Student: The target is a YdhG-like domain-containing protein, with this sequence: MEKEKGLETIDAYIAAFPANVQEKLEKLRAIIRQAEPDVKEKISYQMPTFTLYGKNLVHFAAFKKHIGFYPGASGIANFEEELSAFETSKGTVRFPLEEPIPLDLIGRIVRFRAEENRRKYG

The starting binder is a nanobody, numbered sequentially along its chain: QVQLQESGGGLVQAGGSLRLSCAASGYTFSIDQMGWYRQAPGKEREFVAAISSDGITNYADSVKGRFTISRDNAKNTVYLQMNSLKPEDTAVYYCAATTLEGGLKIYWGQGTQVTVSS

In silico complex, binder last:
């Protein structure tokens, strides 16, 4: 049970951005839910968060010029070649707002992470 | 890791203003968001305001229009300007830093007391 009070939903988070950013965030949200329909949405420390079996799965956040996607270290490492066109770090990748969001790739990363959670916690 | 040092709390009359500061040190290049939370006695810690590394701000409805968060990236410092203070704003205010590299983590300051008298 979350004990902090603040932004309560991803809807509220997305509403704070310009319309073009909202559209991209909603597409990202939709592909995450499509890839794993059993995810639960929440806000953790004011960041959009998706969980599966009560454990963190992926996060995202919007910045002025990019969207940060956070599938964790395994999600980055196992898709390194396909993510080579994007700026990455250990558990993060940045998707420029000027370019299309790679929804099919994101969906595959989410499915991979969902299988990891299923094995560990399911 | 990340250490946070708050300052600027105190006692102020209703209608007054305070400015909180929070300086981050240590492994600060990975901080994605800084912000402020508050906790009154007997209540849950609640979100107040946050600012991303590139300046996107976010406020709780209860403080919108009265509080302003800002950031000085060169100093790794976040500020909370609190205007038109009300007794309901009385709380311990905690600075927070959120990192996303390597998974979502939050770091907390020790807290600074803000007391608003009527």
């Amino acid at each position: 049970m979350e004990k902090e009070k603040g932004l309560e939903t991803i809807d509220a988070y997305i509403a704070a951005f310009p319309a073009n950013v909202q559209e991209k965030l909603e597409k990202l949200r939709a592909i995450i839910r499509q890839a794993e329909p059993d995810v639960k949405e929440k806000i953790s420390y004011q960041m959009p968060t998706f969980t599966l079996y009560g454990k963190n799965l992926v996060h995202f956040a919007a910045f002025k010029k990019h969207i940060g996607f956070y599938p964790g270290a395994s999600g980055i490492a196992n898709f390194e070649e396909e993510l080579s066109a994007f700026e990455t770090s250990k558990g993060t990748v940045r998707f420029p707002l000027e370019e299309p969001i790679p929804l099919d790739l994101i969906g595959r990363i989410v499915r991979f992470r969902a299988e990891e959670n299923r094995r560990k916690y399911g | 890791q990340v250490q946070l040092q708050e300052s600027g709390g105190g006692l102020v009359q209703a209608g007054g203003s305070l400015r909180l500061s929070c300086a981050a040190s240590g492994y600060t290049f990975s901080i994605d968001q800084m912000g402020w939370y508050r906790q009154a006695p007997g209540k849950e810690r609640e979100f107040v305001a946050a600012i991303s590394s590139d300046g996107i701000t976010n406020y709780a409805d209860s403080v919108k229009g009265r509080f302003t968060i800002s950031r000085d990236n060169a100093k790794n410092t976040v500020y909370l300007q609190m205007n038109s203070l009300k007794p309901e704003d009385t709380a311990v205010y905690y600075c927070a830093a959120t990192t996303l590299e390597g998974g979502l983590k939050i770091y907390w300051g020790q807290g600074t007391q803000v007391t608003v008298s009527s």

Tutor: All the structures and outcomes we discuss are a model's predictions, plausible but untested by experiment.

Student: How does L104Y affect the binding strength of this nanobody?

Tutor: Predicted binding strength falls sharply. Leu104, in the binder's CDR3 loop, rests against the target's Ser44, Tyr45 and His59. With tyrosine there, the model finds no reliable way to dock the nanobody. The long, rigid ring may be too much for the space, and the starting design remains the incumbent, our best so far.

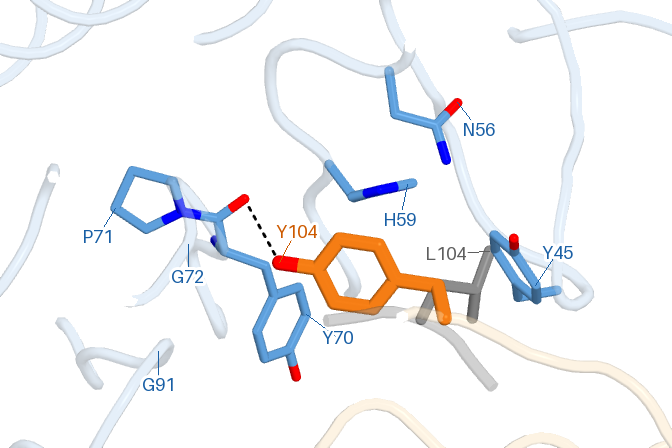
L104Y is shown near target Tyr45, His59 and Tyr70, with the old side chain in gray, the new one in orange and target residues in blue. Only one of the repeated predictions is pictured each time, with dashes for its possible hydrogen bonds; some don't hold up in repeat predictions, and the text doesn't count them.

Student: Does D32G improve affinity for the target?

Tutor: No, predicted affinity drops steeply. Asp32 in CDR1 only grazes target Phe63 and Tyr70, yet the mutant cannot be placed with confidence. Such light contacts don't explain the loss, though glycine might make the loop too flexible.

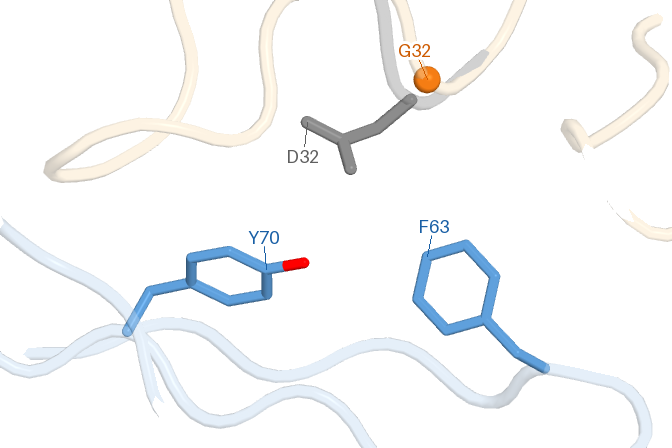
D32G is overlaid on the earlier design's pose, beside target Phe63 and Tyr70.

Student: If L104I were the only difference from the incumbent, would binding stay the same?

Tutor: No, it is predicted to increase, and this mutant becomes the incumbent. Ile104 keeps target Tyr45 and His59, leaves Ser44, and reaches Met47 and Tyr70. Isoleucine branches closer to the backbone than leucine, which seems to suit this largely aromatic patch.

The nanobody also shifts. Its Gln33 gives up a hydrogen bond to the backbone of target Tyr45 and settles against Gln46, while its Tyr37 gains a hydrogen bond to target Glu8. Binder Arg45 and Glu46 let go of target Lys5.

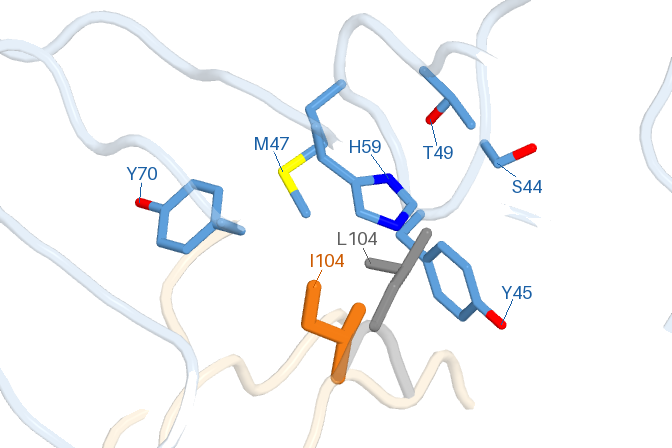
L104I is shown among target Ser44, Tyr45, Met47, His59 and Tyr70.

Student: What does S52E do to affinity?

Tutor: It greatly reduces the computed affinity. Ser52 in CDR2 lies against target Phe63, and the mutant has no dependable binding orientation. Glutamate probably brings too much length and charge to a spot beside a nonpolar ring.

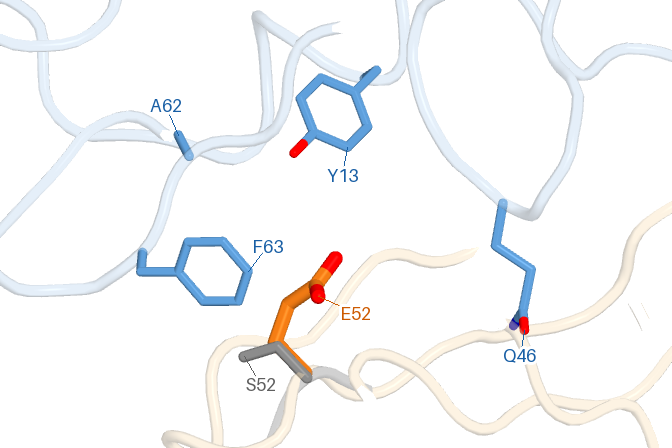
S52E is overlaid on the earlier design's pose, near target Tyr13, Gln46, Ala62 and Phe63.

Student: What is the impact of T98P on binding strength?

Tutor: Modelled binding becomes much weaker. In the incumbent, Thr98 of CDR3 touches target Tyr45 and hydrogen-bonds to its backbone, and also bonds to target Gln46 through both side chain and backbone. Proline has neither a hydroxyl nor a backbone NH, which may be why no convincing complex emerges.

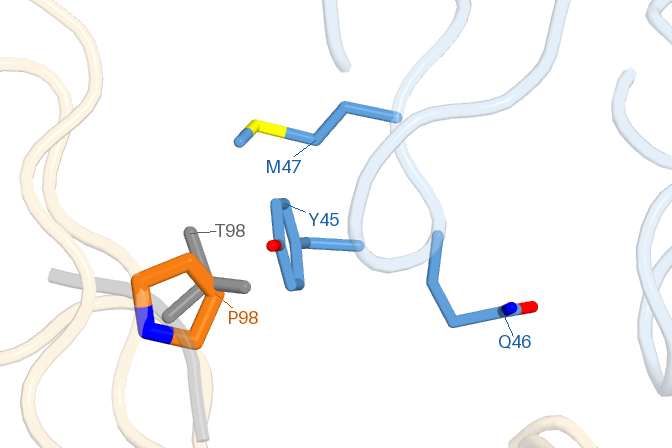
T98P is shown with target Tyr45, Gln46 and Met47.

Student: Can you tell me whether N58F improves affinity?

Tutor: Yes, predicted affinity improves, and the mutation joins L104I in the incumbent. Asn58 in CDR2 meets only target Ala16, whereas phenylalanine spreads across Leu7, Tyr13, Ala16 and Phe17. Covering that hydrophobic patch is the likely benefit. Elsewhere, binder Gln33 gains a hydrogen bond to the backbone of target Gln46, and binder Tyr37 loses its hold on target Glu8.

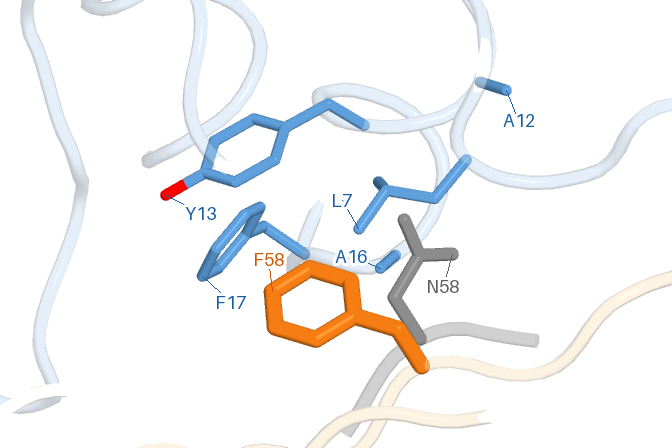
N58F is shown with target Leu7, Tyr13, Ala16 and Phe17.

Student: Would binding be unchanged if the incumbent carried K105L?

Tutor: No, it is expected to decrease a great deal. Lys105 in CDR3 just brushes target Tyr45, and leucine makes no lasting contact. The nanobody shifts, bringing its Phe47 against target Gln46, while its Gln33 and Thr98 lose their hydrogen bonds to the target backbone. The harm therefore looks indirect, perhaps arising from a change in loop shape.

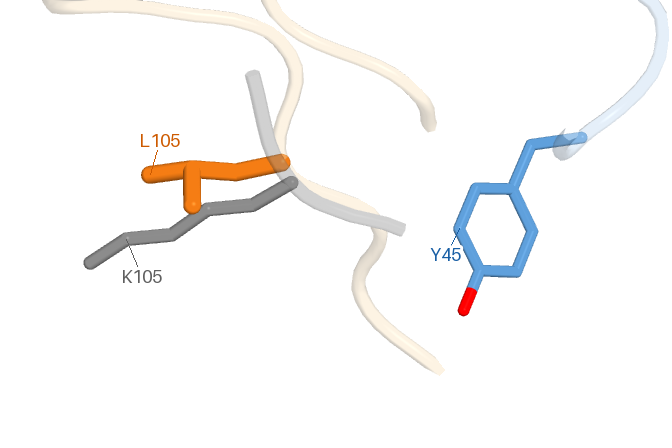
K105L is shown beside target Tyr45.

Student: What happens to affinity with I106N?

Tutor: It goes down in the prediction. Ile106 in CDR3 leans on target Tyr45 and Gln46, but asparagine keeps only Tyr45. A polar amide probably covers this surface less well than a hydrocarbon side chain.

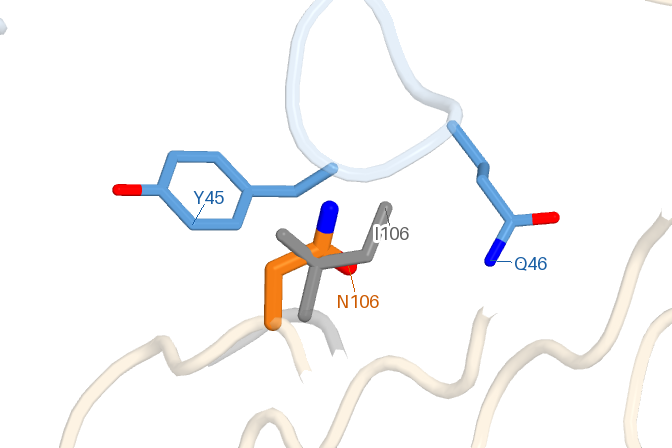
I106N is shown with target Tyr45 and Gln46.

Student: Describe the effect of F58P on binding strength.

Tutor: Computed binding strength decreases. The binder's Phe58 spans target Leu7, Tyr13, Ala16 and Phe17, while proline scarcely reaches Ala16. Its compact ring apparently leaves the hydrophobic patch uncovered.

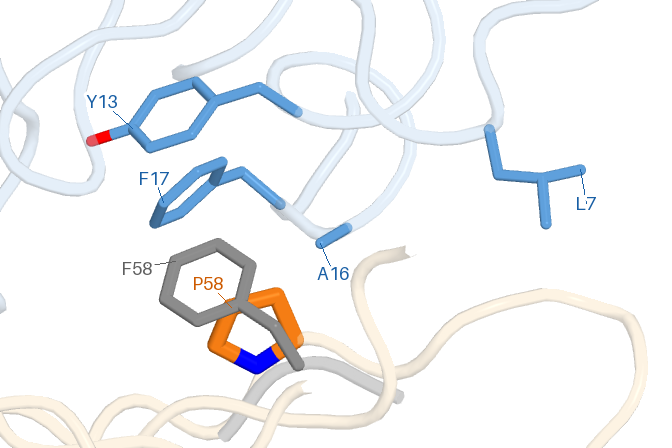
F58P is shown near target Leu7, Tyr13, Ala16 and Phe17.

Student: Is affinity any better with D54I?

Tutor: No, predicted affinity is far lower. Asp54 in CDR2 sits against target Phe63 and Lys64. Its backbone hydrogen-bonds to Lys64, and its side chain bonds to that residue's backbone. Isoleucine still touches both residues but loses the hydrogen bonds, suggesting that contact alone is insufficient here. Binder Ile56 also parts from target Phe63 and Lys64, and binder Phe58 from target Phe17.

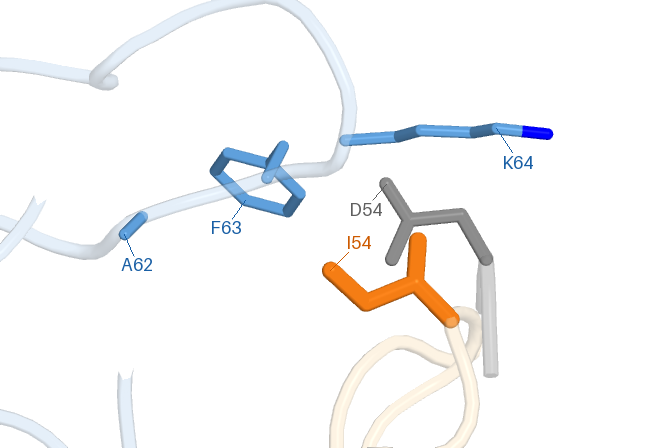
D54I is shown with target Ala62, Phe63 and Lys64.

Student: With K105I as the sole change, would binding remain the same?

Tutor: No, modelled binding decreases, though less than with leucine. Like Lys105, isoleucine only skims target Tyr45, so local contacts offer little explanation. Both hydrophobic replacements cost binder Gln33 its hydrogen bond to the backbone of target Gln46, so the lysine may support the interface indirectly.

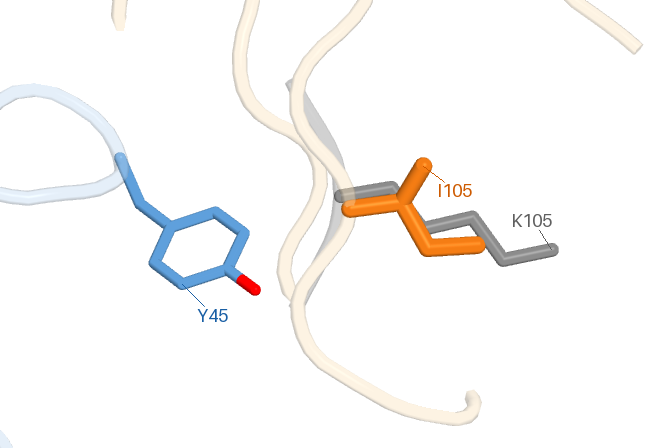
K105I is shown beside target Tyr45.

Student: What does A96H do to affinity for the target?

Tutor: It lowers predicted affinity severely. Ala96 in CDR3 hardly meets target Gln46, and histidine forms a hydrogen bond to it. However, the nanobody moves: its Phe47 and Ala50 come against Gln46, its Gln33 loses that residue, and its Thr98 loses the bond to the backbone of target Tyr45. The bulky ring seems to gain its own bond at the expense of a better arrangement.

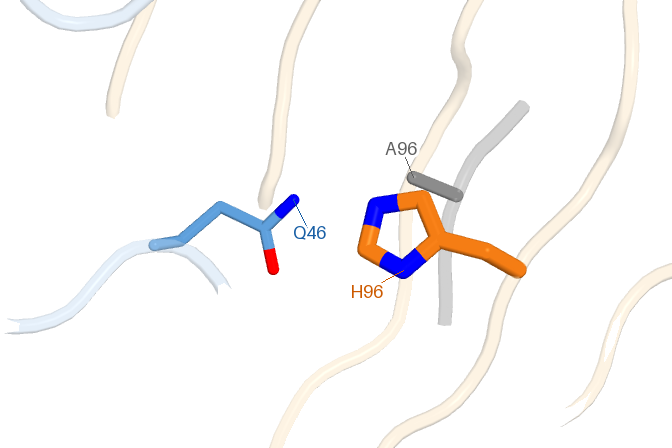
A96H is shown beside target Gln46.

Student: How does binding strength respond to I106L?

Tutor: Predicted binding strength increases, so the incumbent now carries L104I, N58F and I106L. Leu106 contacts target Tyr45 and Gln46 just as isoleucine does, and binder Asp32 now rests against target Phe63. Leucine's branching may fit more comfortably, but its unchanged partners leave the reason uncertain.

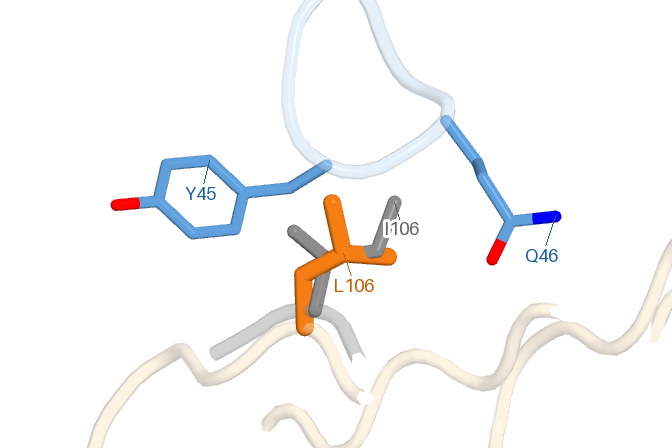
I106L is shown with target Tyr45 and Gln46.

Student: Does F58V give the binder higher affinity?

Tutor: No, computed affinity drops by a wide margin. Valine retains target Ala16 but loses Leu7, Tyr13 and Phe17, and binder Leu100 slips off target Phe63. Asparagine, proline and valine all fall short of phenylalanine here, so the position seems to need reach as well as hydrophobicity.

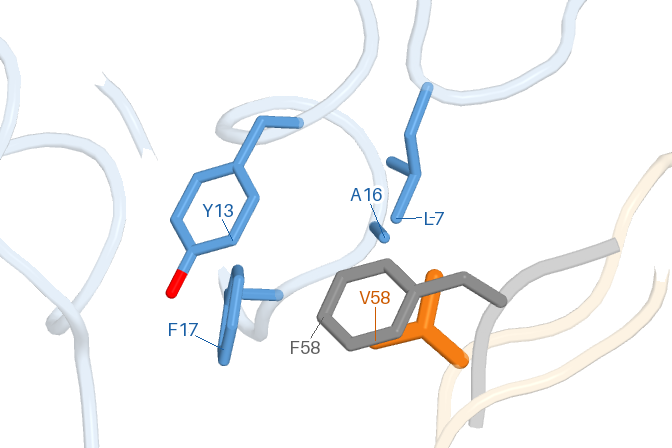
F58V is shown among target Leu7, Tyr13, Ala16 and Phe17.

Student: If a mutant differed from the incumbent only by G35P, would it bind equally well?

Tutor: No, it is predicted to bind much more weakly. Gly35 in CDR1 makes only glancing contact with target Gln46. Proline presses against that residue, and binder Tyr37 and Phe47 engage it too. Meanwhile, binder Thr98 loses backbone-mediated hydrogen bonds with target Tyr45 and Gln46, and binder Ile56 leaves target Lys64. As with A96H, added bulk near Gln46 appears to disturb the surrounding bonds.

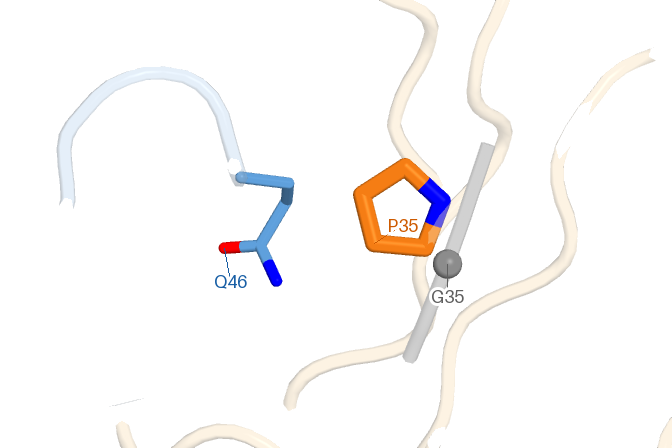
G35P is shown beside target Gln46.

Student: Where does T98M leave the affinity?

Tutor: Lower, according to the model. Methionine still touches target Tyr45 but makes none of threonine's hydrogen bonds to Tyr45 and Gln46. Binder Asp32 and Leu100 also lose target Phe63. Together with T98P, this suggests that the position depends on threonine's hydrogen bonding.

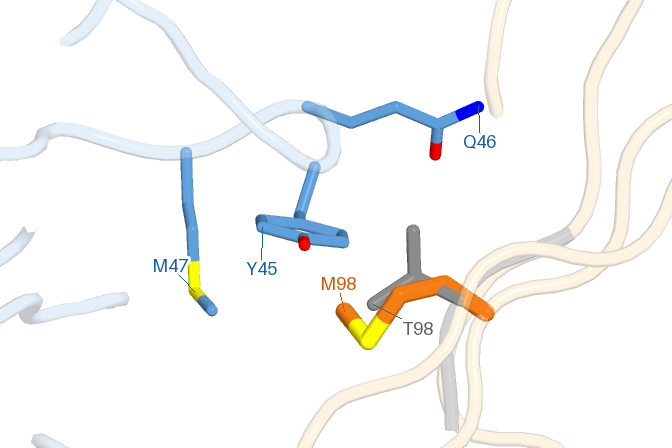
T98M is shown with target Tyr45, Gln46 and Met47.

Student: Identify the impact of D54A on binding strength.

Tutor: Expected binding strength falls heavily. Alanine keeps a contact with target Lys64 but loses Phe63 and the hydrogen bonds. Binder Ile56 again comes away from Phe63 and Lys64, and binder Leu106 from target Gln46. Since small and large nonpolar replacements both fare badly, aspartate's bonds probably hold this part of CDR2 in place.

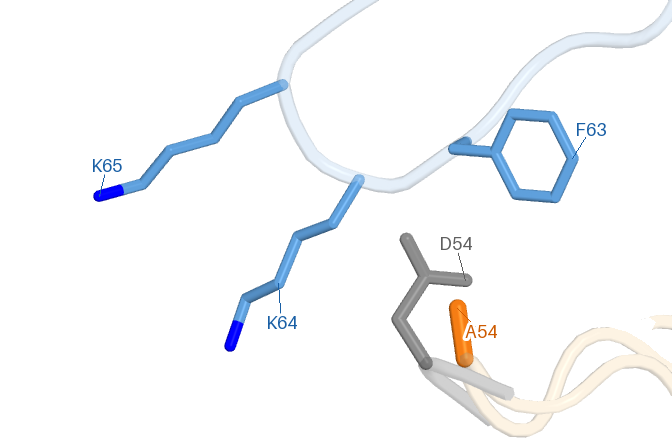
D54A is shown near target Phe63, Lys64 and Lys65.

Student: Does L100I improve affinity for the target?

Tutor: Yes, predicted affinity improves, and the mutation is kept. Leu100 in CDR3 touches target Met47, Phe63 and Tyr70. Isoleucine keeps Met47 and Tyr70 and gives up Phe63, while the binder's neighbouring Glu101 gains a hydrogen bond to target Ser89. The altered branching may position the loop to allow that bond.

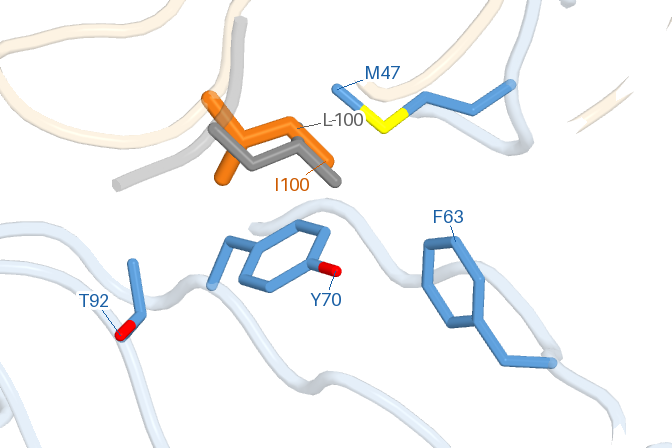
L100I is shown with target Met47, Phe63, Tyr70 and Thr92.

Student: Which design is best overall?

Tutor: The one combining N58F, L100I, L104I and I106L, which is predicted to bind far better than the starting nanobody. Its sequence is: QVQLQESGGGLVQAGGSLRLSCAASGYTFSIDQMGWYRQAPGKEREFVAAISSDGITFYADSVKGRFTISRDNAKNTVYLQMNSLKPEDTAVYYCAATTIEGGIKLYWGQGTQVTVSS

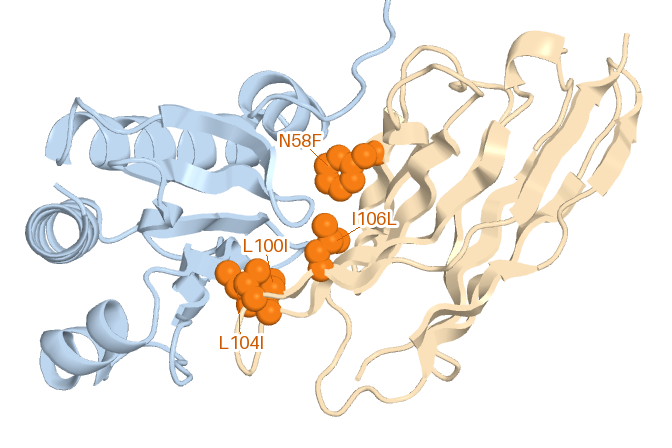
The whole final complex is shown with the target in pale blue, the binder in pale orange and the side chains that differ from the start as orange spheres.

Student: What does this target want from a binder?

Tutor: The predictions favor well-fitted hydrophobic side chains alongside precise hydrogen bonds. At binder position 58, they prefer a large aromatic ring covering target Leu7, Tyr13, Ala16 and Phe17. In CDR3, they prefer aliphatic residues with particular branching: Ile100 and Ile104 against target Met47 and Tyr70, with Ile104 also reaching Tyr45 and His59, and Leu106 against Tyr45 and Gln46.

The favored polar anchors are binder Asp54, bonded to target Lys64, and binder Thr98, bonded to target Tyr45 and Gln46. The binder's Gln33, Phe47, Ile56 and Glu101 also belong to the modelled interface, though no mutant tests them directly.

The predictions argue against nonpolar replacements for those anchors, smaller residues at binder position 58, and added bulk at 35 or 96 beside target Gln46. They also disfavor glutamate at 52, tyrosine at 104 and asparagine at 106. They favor keeping the binder's Asp32 and Lys105, whose replacements are costly even though these residues make little contact with the target.